Q: The target is a central domain-containing protein of a phage integrase from Ferrimicrobium, possibly just one domain of it. Integrases splice phage DNA into a host chromosome. Target sequence: MESVTRKWITLVSRNLSPTTVRGYMGWIDRKIVPALGMLPLADVTAAHLDRLYRDLTVRGSAPASVRQVHAIIRRIINQGMKWGWVESNPALLASHLS
The binder is an antibody Fv, a VH paired with a VL, each numbered straight along its own chain. Starting sequences: VH: QVQLVQSGAEVKKPGASVKVSCKASGYTFTINFMHWVRQAPGQGLEYMGWIFPYNGETNYAQKFQGRVTMTRDTSISTVYMEVRRLRSDDTAVYYCATQVGSYGVWGQGTLVTVSS VL: DIVMTQSPSSLSASVGDRVTITCRASQNVGYVVHWYQHEPGKAPKLLIYATDFLAGGVTSRFSGSGSGTDFTLTISTLQPEDFATYYCLQAYLYRRTFGGGTKVDIK

Computed backbone of the complex, before any changes:
Amino acid sequence: MESVTRKWITLVSRNLSPTTVRGYMGWIDRKIVPALGMLPLADVTAAHLDRLYRDLTVRGSAPASVRQVHAIIRRIINQGMKWGWVESNPALLASHLS
Amino acid sequence: QVQLVQSGAEVKKPGASVKVSCKASGYTFTINFMHWVRQAPGQGLEYMGWIFPYNGETNYAQKFQGRVTMTRDTSISTVYMEVRRLRSDDTAVYYCATQVGSYGVWGQGTLVTVSS
Amino acid sequence: DIVMTQSPSSLSASVGDRVTITCRASQNVGYVVHWYQHEPGKAPKLLIYATDFLAGGVTSRFSGSGSGTDFTLTISTLQPEDFATYYCLQAYLYRRTFGGGTKVDIK
């Protein structure tokens, strides 16, 4: 869900450096929202994440870049759980990228 | 099909303990919160707390701190909720609940009766 | 703990009426209020989660709105099957608290 992800980054950005926020926004706008933005956050599954990571790899993204996208998604979902927006974290199942 | 199946009704004396089980199926047990809610006769819903089966972390409502313990066994996709030092006002139907995607899922409820 | 004050505690309405139920939180809870329908002898049913998202399998007659401290559940066109008690739940910062409930009697 694009709108939920953008609300999240706005709220979290108060505690992050401008450089960190800019980095997150780049990954969000270029990779995360194009792949997942049509989904409600509660409907994101491990299969959706594994497909995103596979597509990034097939398109030539370095393993470190794929890990960075994963870390951002995990942080978004973890914060959503804390705020009560979502009841699960499927990124925990996709940890094979470690 | 997502399902939560709870253990059967129990009758206990004041001062005893009760342990209710909730077995999950049809979704990935470890990554979802599991909630416990109760309803005493003639009363509203009362939130008790949650467990996160991935790491066993718990959060209990203030009223239940010190009397309630939640545990899980990930090998059988089961959570347990124990209430110690039972009183007559602990008589209630106890529910486990989770949310999978946009769907709320509840156990069938377990009646616990506390009487002398 | 965050207190959820739900009003009214009960109401009577006719089939076809628009019904509105409110919850007020004792502090700002952001957007995280869920709404449940509960019929005696059955498990509760999730209607609305996170203020205004319709739960899976729930009719679009139900809608939610609000933010911060004031939240509303609306039944646009009351049906005979909507006879039940309705509860709000806040879920802010891992903590959860139910409102006192609203019993809806259909006449």
Where on the target does it sit?

A: On a helix end and the loop after it. M81, K82 and W83 close one helix, G84 to N89 form the loop, and P90, L92 and L93 begin the next helix. K7, A42 and D43 lie nearby. The surface is largely apolar and aromatic, with charges at K82 and E87. In the starting model, VH I31 packs on N89, P90, L92 and L93, while VH F33 packs on M81 and E87. VH H35 hydrogen-bonds to E87, and VL R96 forms a salt bridge with it. VL V32 packs on W83, G84 and W85, and VL L93 and Y94 hold K82. All of this is computed: nobody has measured binding, and both the structures and the effects below come from a structure prediction model.

Q: First round: VH G101V and S102N, with VL V32N. Do they raise binding?

A: They don't; predicted binding drops. VH G101 and S102, in CDR-H3, only graze target A42 and D43. VL V32, in CDR-L1, packs against both tryptophans. With the three substitutions the model settles on no reliable pose. Polar asparagine probably suits V32's apolar surroundings poorly, but the round can't separate the three. The parent sequence stays.

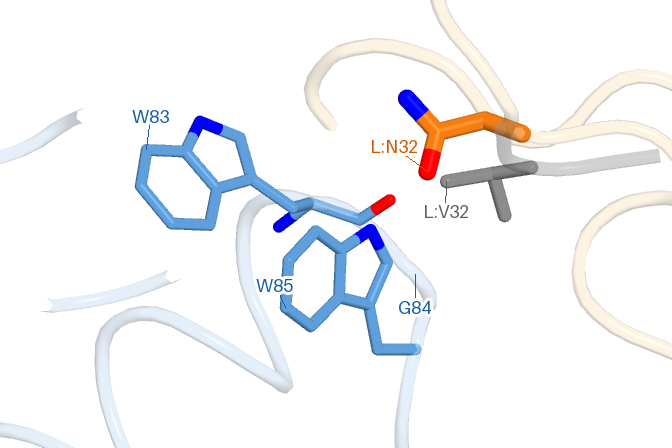
VL V32N laid onto the earlier pose, with target W83, G84 and W85; the old side chain is gray, the new one orange and the target blue. Only one of the repeated predictions is pictured each time, with dashes for its possible hydrogen bonds; some don't hold up in repeat predictions, and the text doesn't count them.

Q: I only have budget for variants that improve binding. Do VH T28N and F33E qualify?

A: They don't; predicted binding goes down sharply. Both residues are in CDR-H1. T28 packs on target L93, and F33 packs on M81 and E87 while its backbone bonds to E87's. No trustworthy pose remains. The likeliest problem is E33, which puts a negative charge beside the target's own E87. The parent sequence is unchanged.

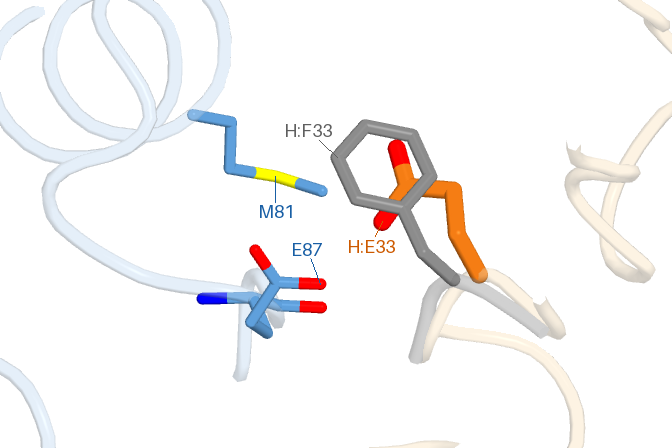
VH F33E laid onto the earlier pose, with target M81 and E87.

Q: How does the variant with VH H35F and VL R96P compare with the parent sequence in affinity?

A: It falls far short, by prediction. In the parent sequence both residues serve target E87: H35 from CDR-H1 by a hydrogen bond, R96 from CDR-L3 by a salt bridge. Neither phenylalanine nor proline has a side chain that can replace those contacts, which may be why the modelled interface loses definition. The two were changed together, so their shares are unknown. Neither is kept.

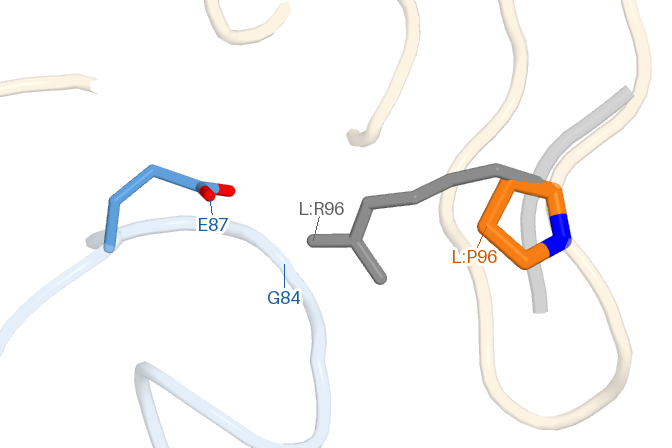
VL R96P laid onto the earlier pose, with target G84 and E87.

Q: What consequence do VH S102P, VL L93V and VL Y94L have for binding?

A: Binding becomes weaker in the model. The two light-chain residues are neighbors in CDR-L3. Both pack on target K82 and bond to its backbone through their own, and Y94 also reaches M81. S102 makes only slight contact with D43. Afterwards no pose is dependable. Smaller side chains at 93 and 94 probably cover K82 less well, though proline at 102 could also contribute. The parent sequence stands.

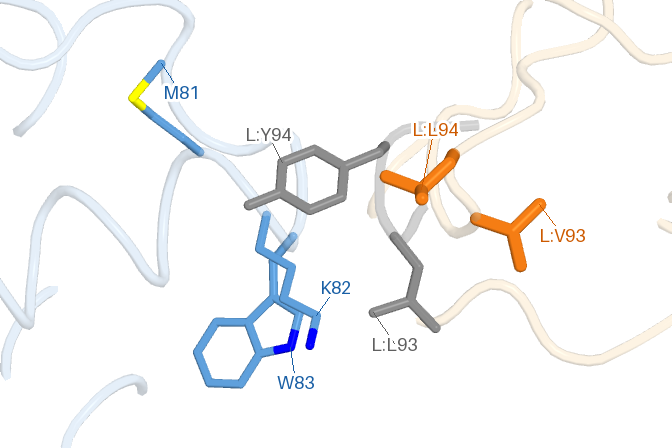
VL L93V and Y94L laid onto the earlier pose, with target M81, K82 and W83.

Q: After VH N32H and VL G30D, does the binder bind more or less avidly?

A: More avidly, the model suggests. VH position 32, in CDR-H1, packs on target S88 as either asparagine or histidine. VL G30, in CDR-L1, has no steady contact, whereas D30 forms a salt bridge with K7. That pairing of opposite charges is a plausible source of the gain, though the round doesn't isolate it. VL F53 also comes to pack on P40. Both substitutions carry forward into a new parent sequence.

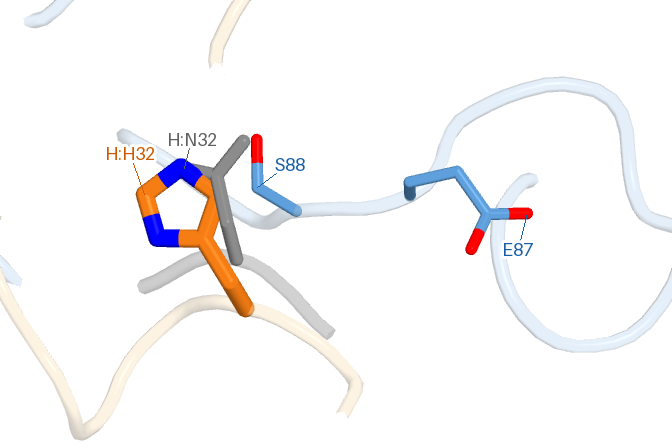
VH N32H, with target E87 and S88.

Q: Do VH I31N and VL Y94Q disrupt the association with the target?

A: Yes, severely, according to the prediction. I31, in CDR-H1, packs on target N89, L92 and L93, and its backbone bonds to N89's. Y94 packs on M81 and K82. With both replaced, the model can't place the binder reliably. Asparagine probably gives up much of the apolar contact isoleucine makes with the two leucines, but Y94Q may share the blame. The parent sequence holds.

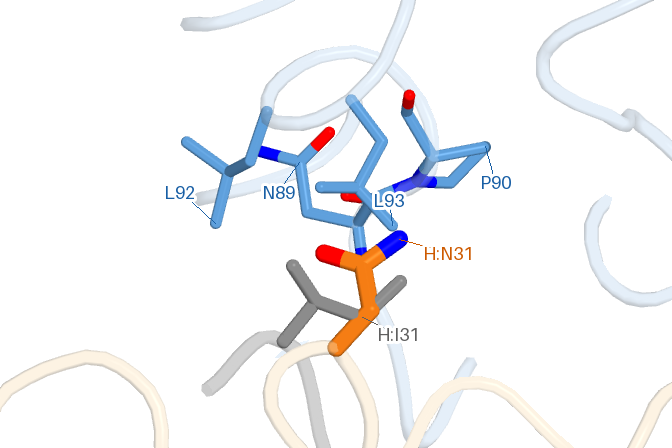
VH I31N, with target N89, P90, L92 and L93.

Q: Say whether VH F33Y, M34L and V100K, together with VL Y31M, raise binding.

A: They do, in the prediction. VH Y33 keeps the contacts F33 had: packing on target M81 and E87, and a backbone bond to E87. VH positions 34 and 100 have no steady contact before or after. VL M31, in CDR-L1, now packs on W85, as do VL A50 and, through a hydrogen bond, D30, while Y94 loses M81. The extra contact with W85 may help, but no single substitution can be credited. All four carry forward.

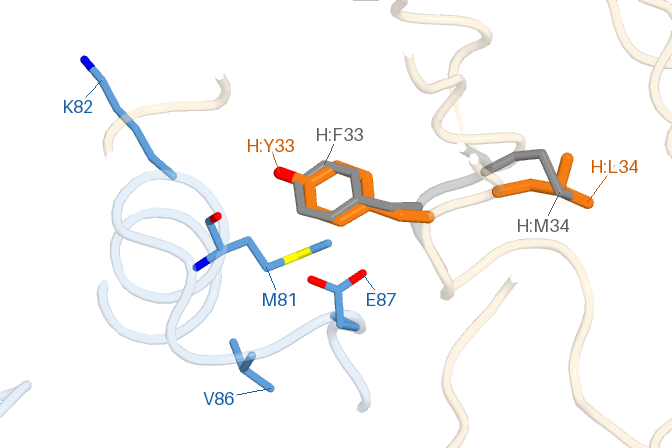
VH F33Y and M34L, with target M81, K82, V86 and E87.

Q: Do VL Y92R and Y94F qualify as improvements?

A: They don't; predicted binding falls steeply. Both are in CDR-L3. Y92 lightly touches target K82 and W83, and Y94 packs on K82 and bonds to its backbone. The variant has no dependable pose. Arginine at 92 would bring a positive charge close to the positive K82, a likely source of trouble, although Y94F is not cleared. The parent sequence remains.

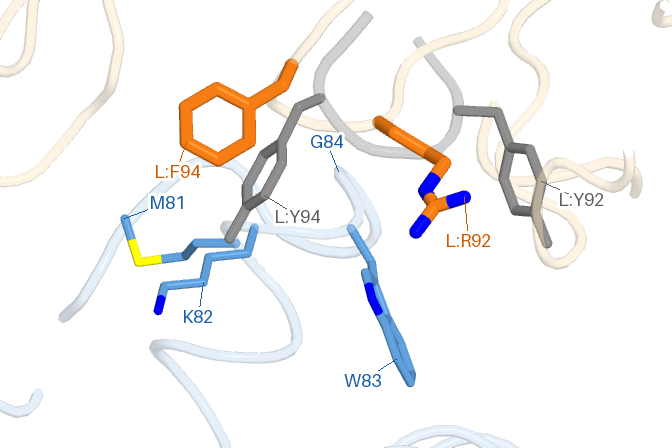
VL Y92R and Y94F, with target M81, K82, W83 and G84.

Q: How does the variant with VH T28S and VL V29T compare with the parent sequence?

A: It outperforms it, by prediction, but the contacts don't clearly say why. VH S28 touches target L93 less than T28 did, and VL position 29 has no steady contact either way. Elsewhere, VL D30 now packs on K7 and Y49 on A42, while D30 and M31 lose their contacts with W85. Both substitutions carry forward.

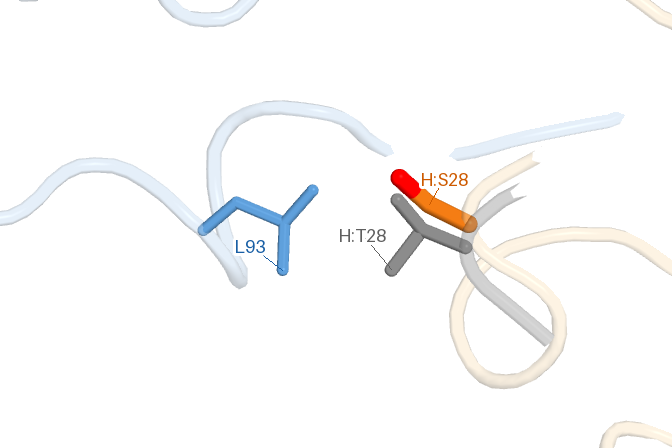
VH T28S, with target L93.

Q: What consequence do VH H32N, VL Y49R and VL L93E have?

A: Predicted binding becomes weaker. VH N32 still packs on target S88. VL R49, a framework residue, only brushes A42 and W85, where Y49 packed on A42. VL E93 keeps the backbone bond to K82 but loses leucine's packing there, and D30 stops packing on K7. Lost packing may explain the drop, even though glutamate's charge is opposite to K82's. The parent sequence stays.

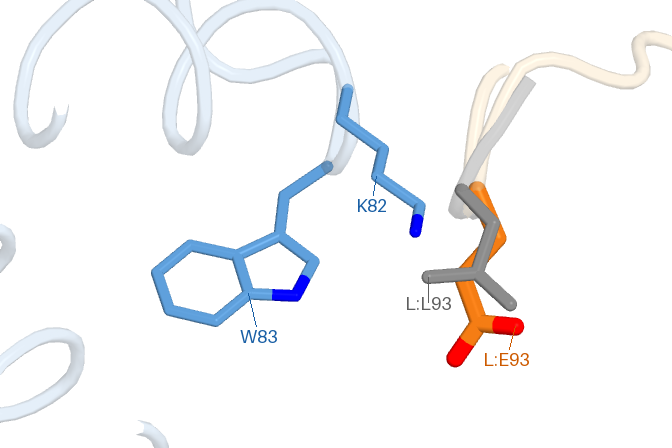
VL L93E, with target K82 and W83.

Q: With VH I31N and G101M, plus VL F53V and L93M, is binding more or less avid?

A: Much less avid, by prediction. I31 packs on target N89, P90, L92 and L93, G101 grazes A42, F53 in CDR-L2 packs on P40, and L93 packs on K82. None of these contacts can be read reliably in the variant. Polar N31 facing L92 and L93 is again a reasonable suspect, but three other substitutions accompany it. Nothing carries forward.

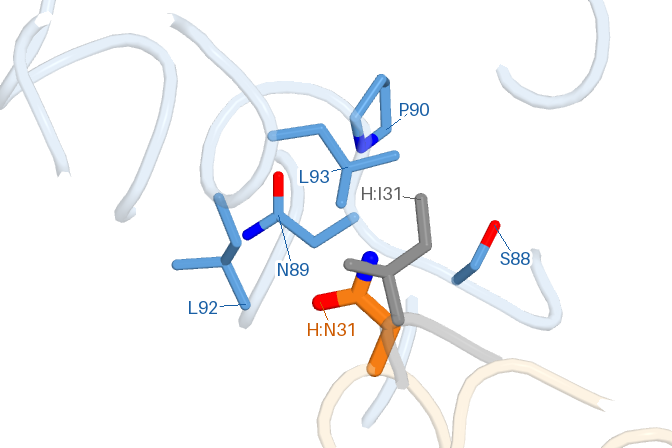
VH I31N, with target S88, N89, P90, L92 and L93.

Q: Do VH Y33M, VH S102D and VL Y94M disrupt the association?

A: Yes, strongly, in the model, though many contacts survive. VH M33 still packs on target M81 and E87 and keeps its backbone bond. VL M94 still packs on K82, but L93 shifts its backbone bond from K82 to W83, and Y49 loses A42. VH D102 loses its slight contact with D43, perhaps because both are negative. That alone hardly accounts for so large a drop. The parent sequence holds.

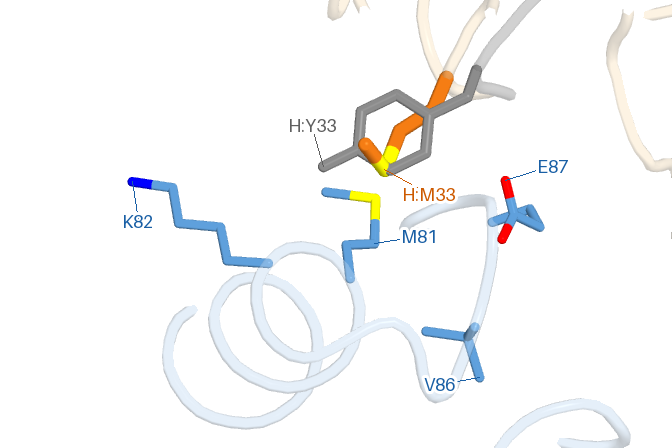
VH Y33M, with target M81, K82, V86 and E87.

Q: Say whether VH E57K, VH Q99R and VL Y92F raise binding.

A: They don't; predicted binding is about flat. VH position 57, in CDR-H2, has no steady contact before or after. R99, in CDR-H3, keeps Q99's packing on target E87 and adds a hydrogen bond to the backbone of W85. VL F92 packs on W83 more firmly than Y92 did. Those apparent gains bring no predicted benefit, and the contacts don't show why. The parent sequence is retained.

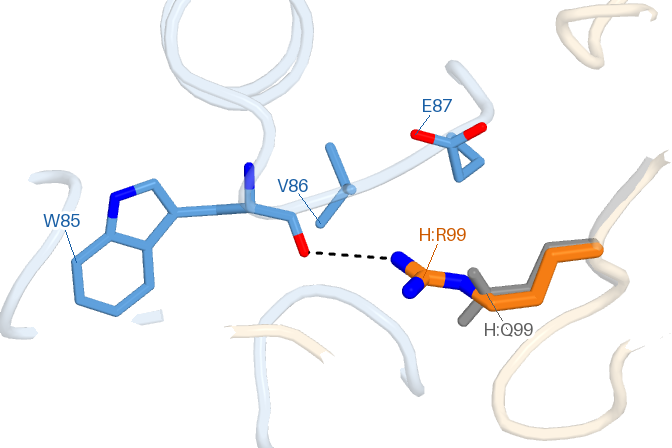
VH Q99R, with target W85, V86 and E87.

Q: Do VH Y33M, VH S102H and VL Y49N qualify for a budget reserved for improvements?

A: They don't; predicted binding goes down. VH M33 keeps its packing on target M81 but not on E87. H102 makes only slight contact with A42 and D43. VL N49 loses A42, and L93 swaps K82 for W83. VH E57 gains a salt bridge with K82, which evidently doesn't compensate. The smaller, polar N49 may be part of the problem, but the effects can't be separated. The parent sequence stays.

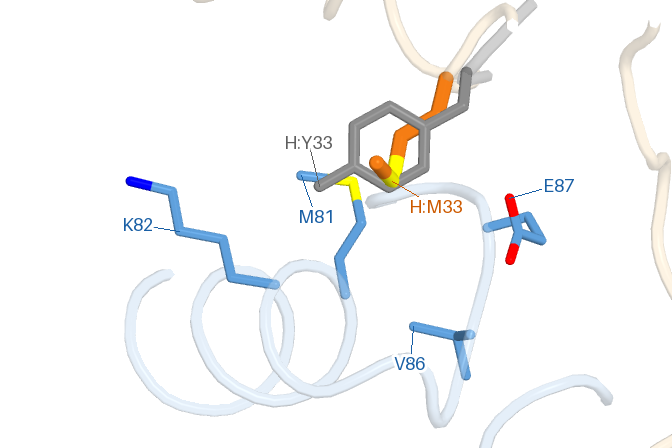
VH Y33M, with target M81, K82, V86 and E87.

Q: How does the variant with VH Y33L, VH F52I and VL Y92Q compare in affinity?

A: It falls far short, by prediction. VH L33 stops packing on target E87, and I52, in CDR-H2, keeps M81 but loses L92. VL Q92 barely meets W83, and L93 lets go of K82. VH E57 again pairs with K82, without rescuing the result. Trading two aromatic side chains for smaller aliphatic ones probably costs contact area. The parent sequence is unchanged.

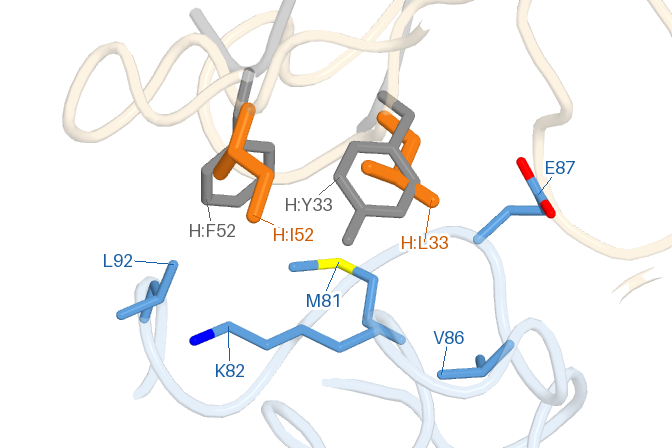
VH Y33L and F52I, with target M81, K82, V86, E87 and L92.

Q: What do VH E57K, VL F53H and VL Y92F do to binding?

A: Binding becomes stronger in the prediction. The contacts don't explain it: VH K57 has no steady partner, VL H53 gives up F53's packing on target P40, and F92 touches K82 and W83 as lightly as Y92 did. E57K and Y92F also appear in the flat round, there alongside Q99R instead of F53H. So either F53H helps or Q99R holds the other two back; the rounds can't say which. All three carry forward.

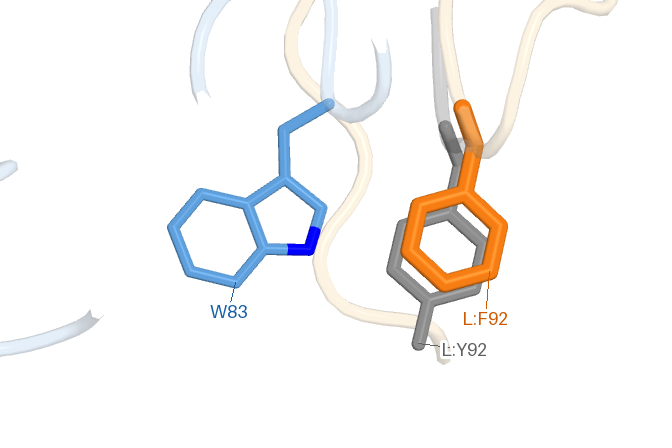
VL Y92F, with target W83.

Q: After VH S102G and VL Y49L, L93E and Y94K, is the binder more or less avid?

A: Far less avid, the model indicates. S102 grazes target D43, Y49 packs on A42, and L93 and Y94 both hold K82. With all four changed, no pose is reliable. K94 would set a positive charge against K82, a likely liability, but it can't be singled out. The parent sequence stands.

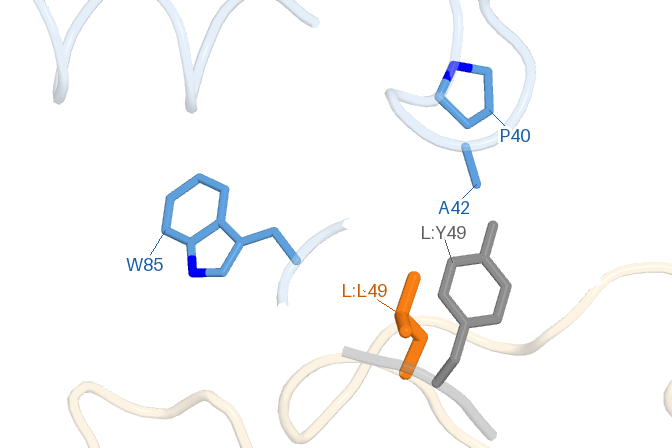
VL Y49L laid onto the earlier pose, with target P40, A42 and W85.

Q: Which sequence is the best overall, then?

A: The one from the round with VH E57K, VL F53H and VL Y92F, predicted to bind far better than the start. Final sequences: VH: QVQLVQSGAEVKKPGASVKVSCKASGYSFTIHYLHWVRQAPGQGLEYMGWIFPYNGKTNYAQKFQGRVTMTRDTSISTVYMEVRRLRSDDTAVYYCATQKGSYGVWGQGTLVTVSS VL: DIVMTQSPSSLSASVGDRVTITCRASQNTDMVVHWYQHEPGKAPKLLIYATDHLAGGVTSRFSGSGSGTDFTLTISTLQPEDFATYYCLQAFLYRRTFGGGTKVDIK

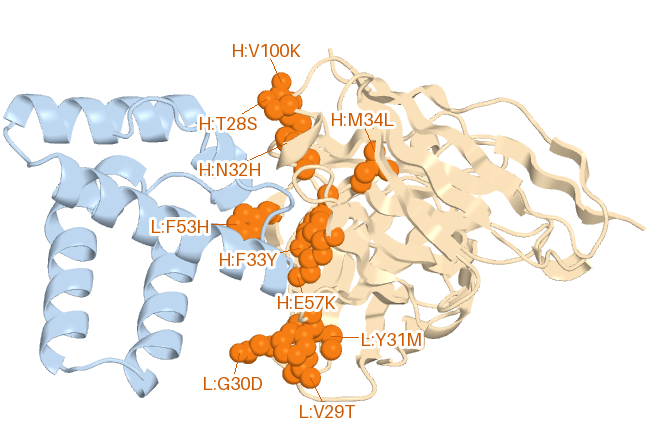
The whole final complex, target pale blue and binder pale orange, with side chains that differ from the start as orange spheres.

Q: So what does this target want from a binder?

A: The predictions favor an apolar and aromatic core with a few well-placed charges. On VH, I31 covers L92 and L93, and both rounds with asparagine there do badly. Position 33 favors an aromatic: tyrosine sits in the best design, where its side chain also bonds to M81's backbone, while glutamate, methionine and leucine appear only in weaker variants. F52 covers M81 and L92.

E87 wants partners that can bond to it or offset its charge, as VH H35 and VL R96 do, though they were tested only together. VL D30 suits K7.

On VL, L93 and Y94 are best left alone, since every replacement falls in a weaker variant, as does every change at V32 or Y49. Position 92 accepts phenylalanine; arginine and glutamine there come only with large drops. Things to avoid are negative charge next to E87, positive charge next to K82, and polar side chains against the leucines.

Two cautions remain. Most substitutions arrive in groups, so these preferences are inferences rather than isolated effects. And extra contacts are no guarantee: Q99R gains one in a flat round, while F53H loses one in a better round.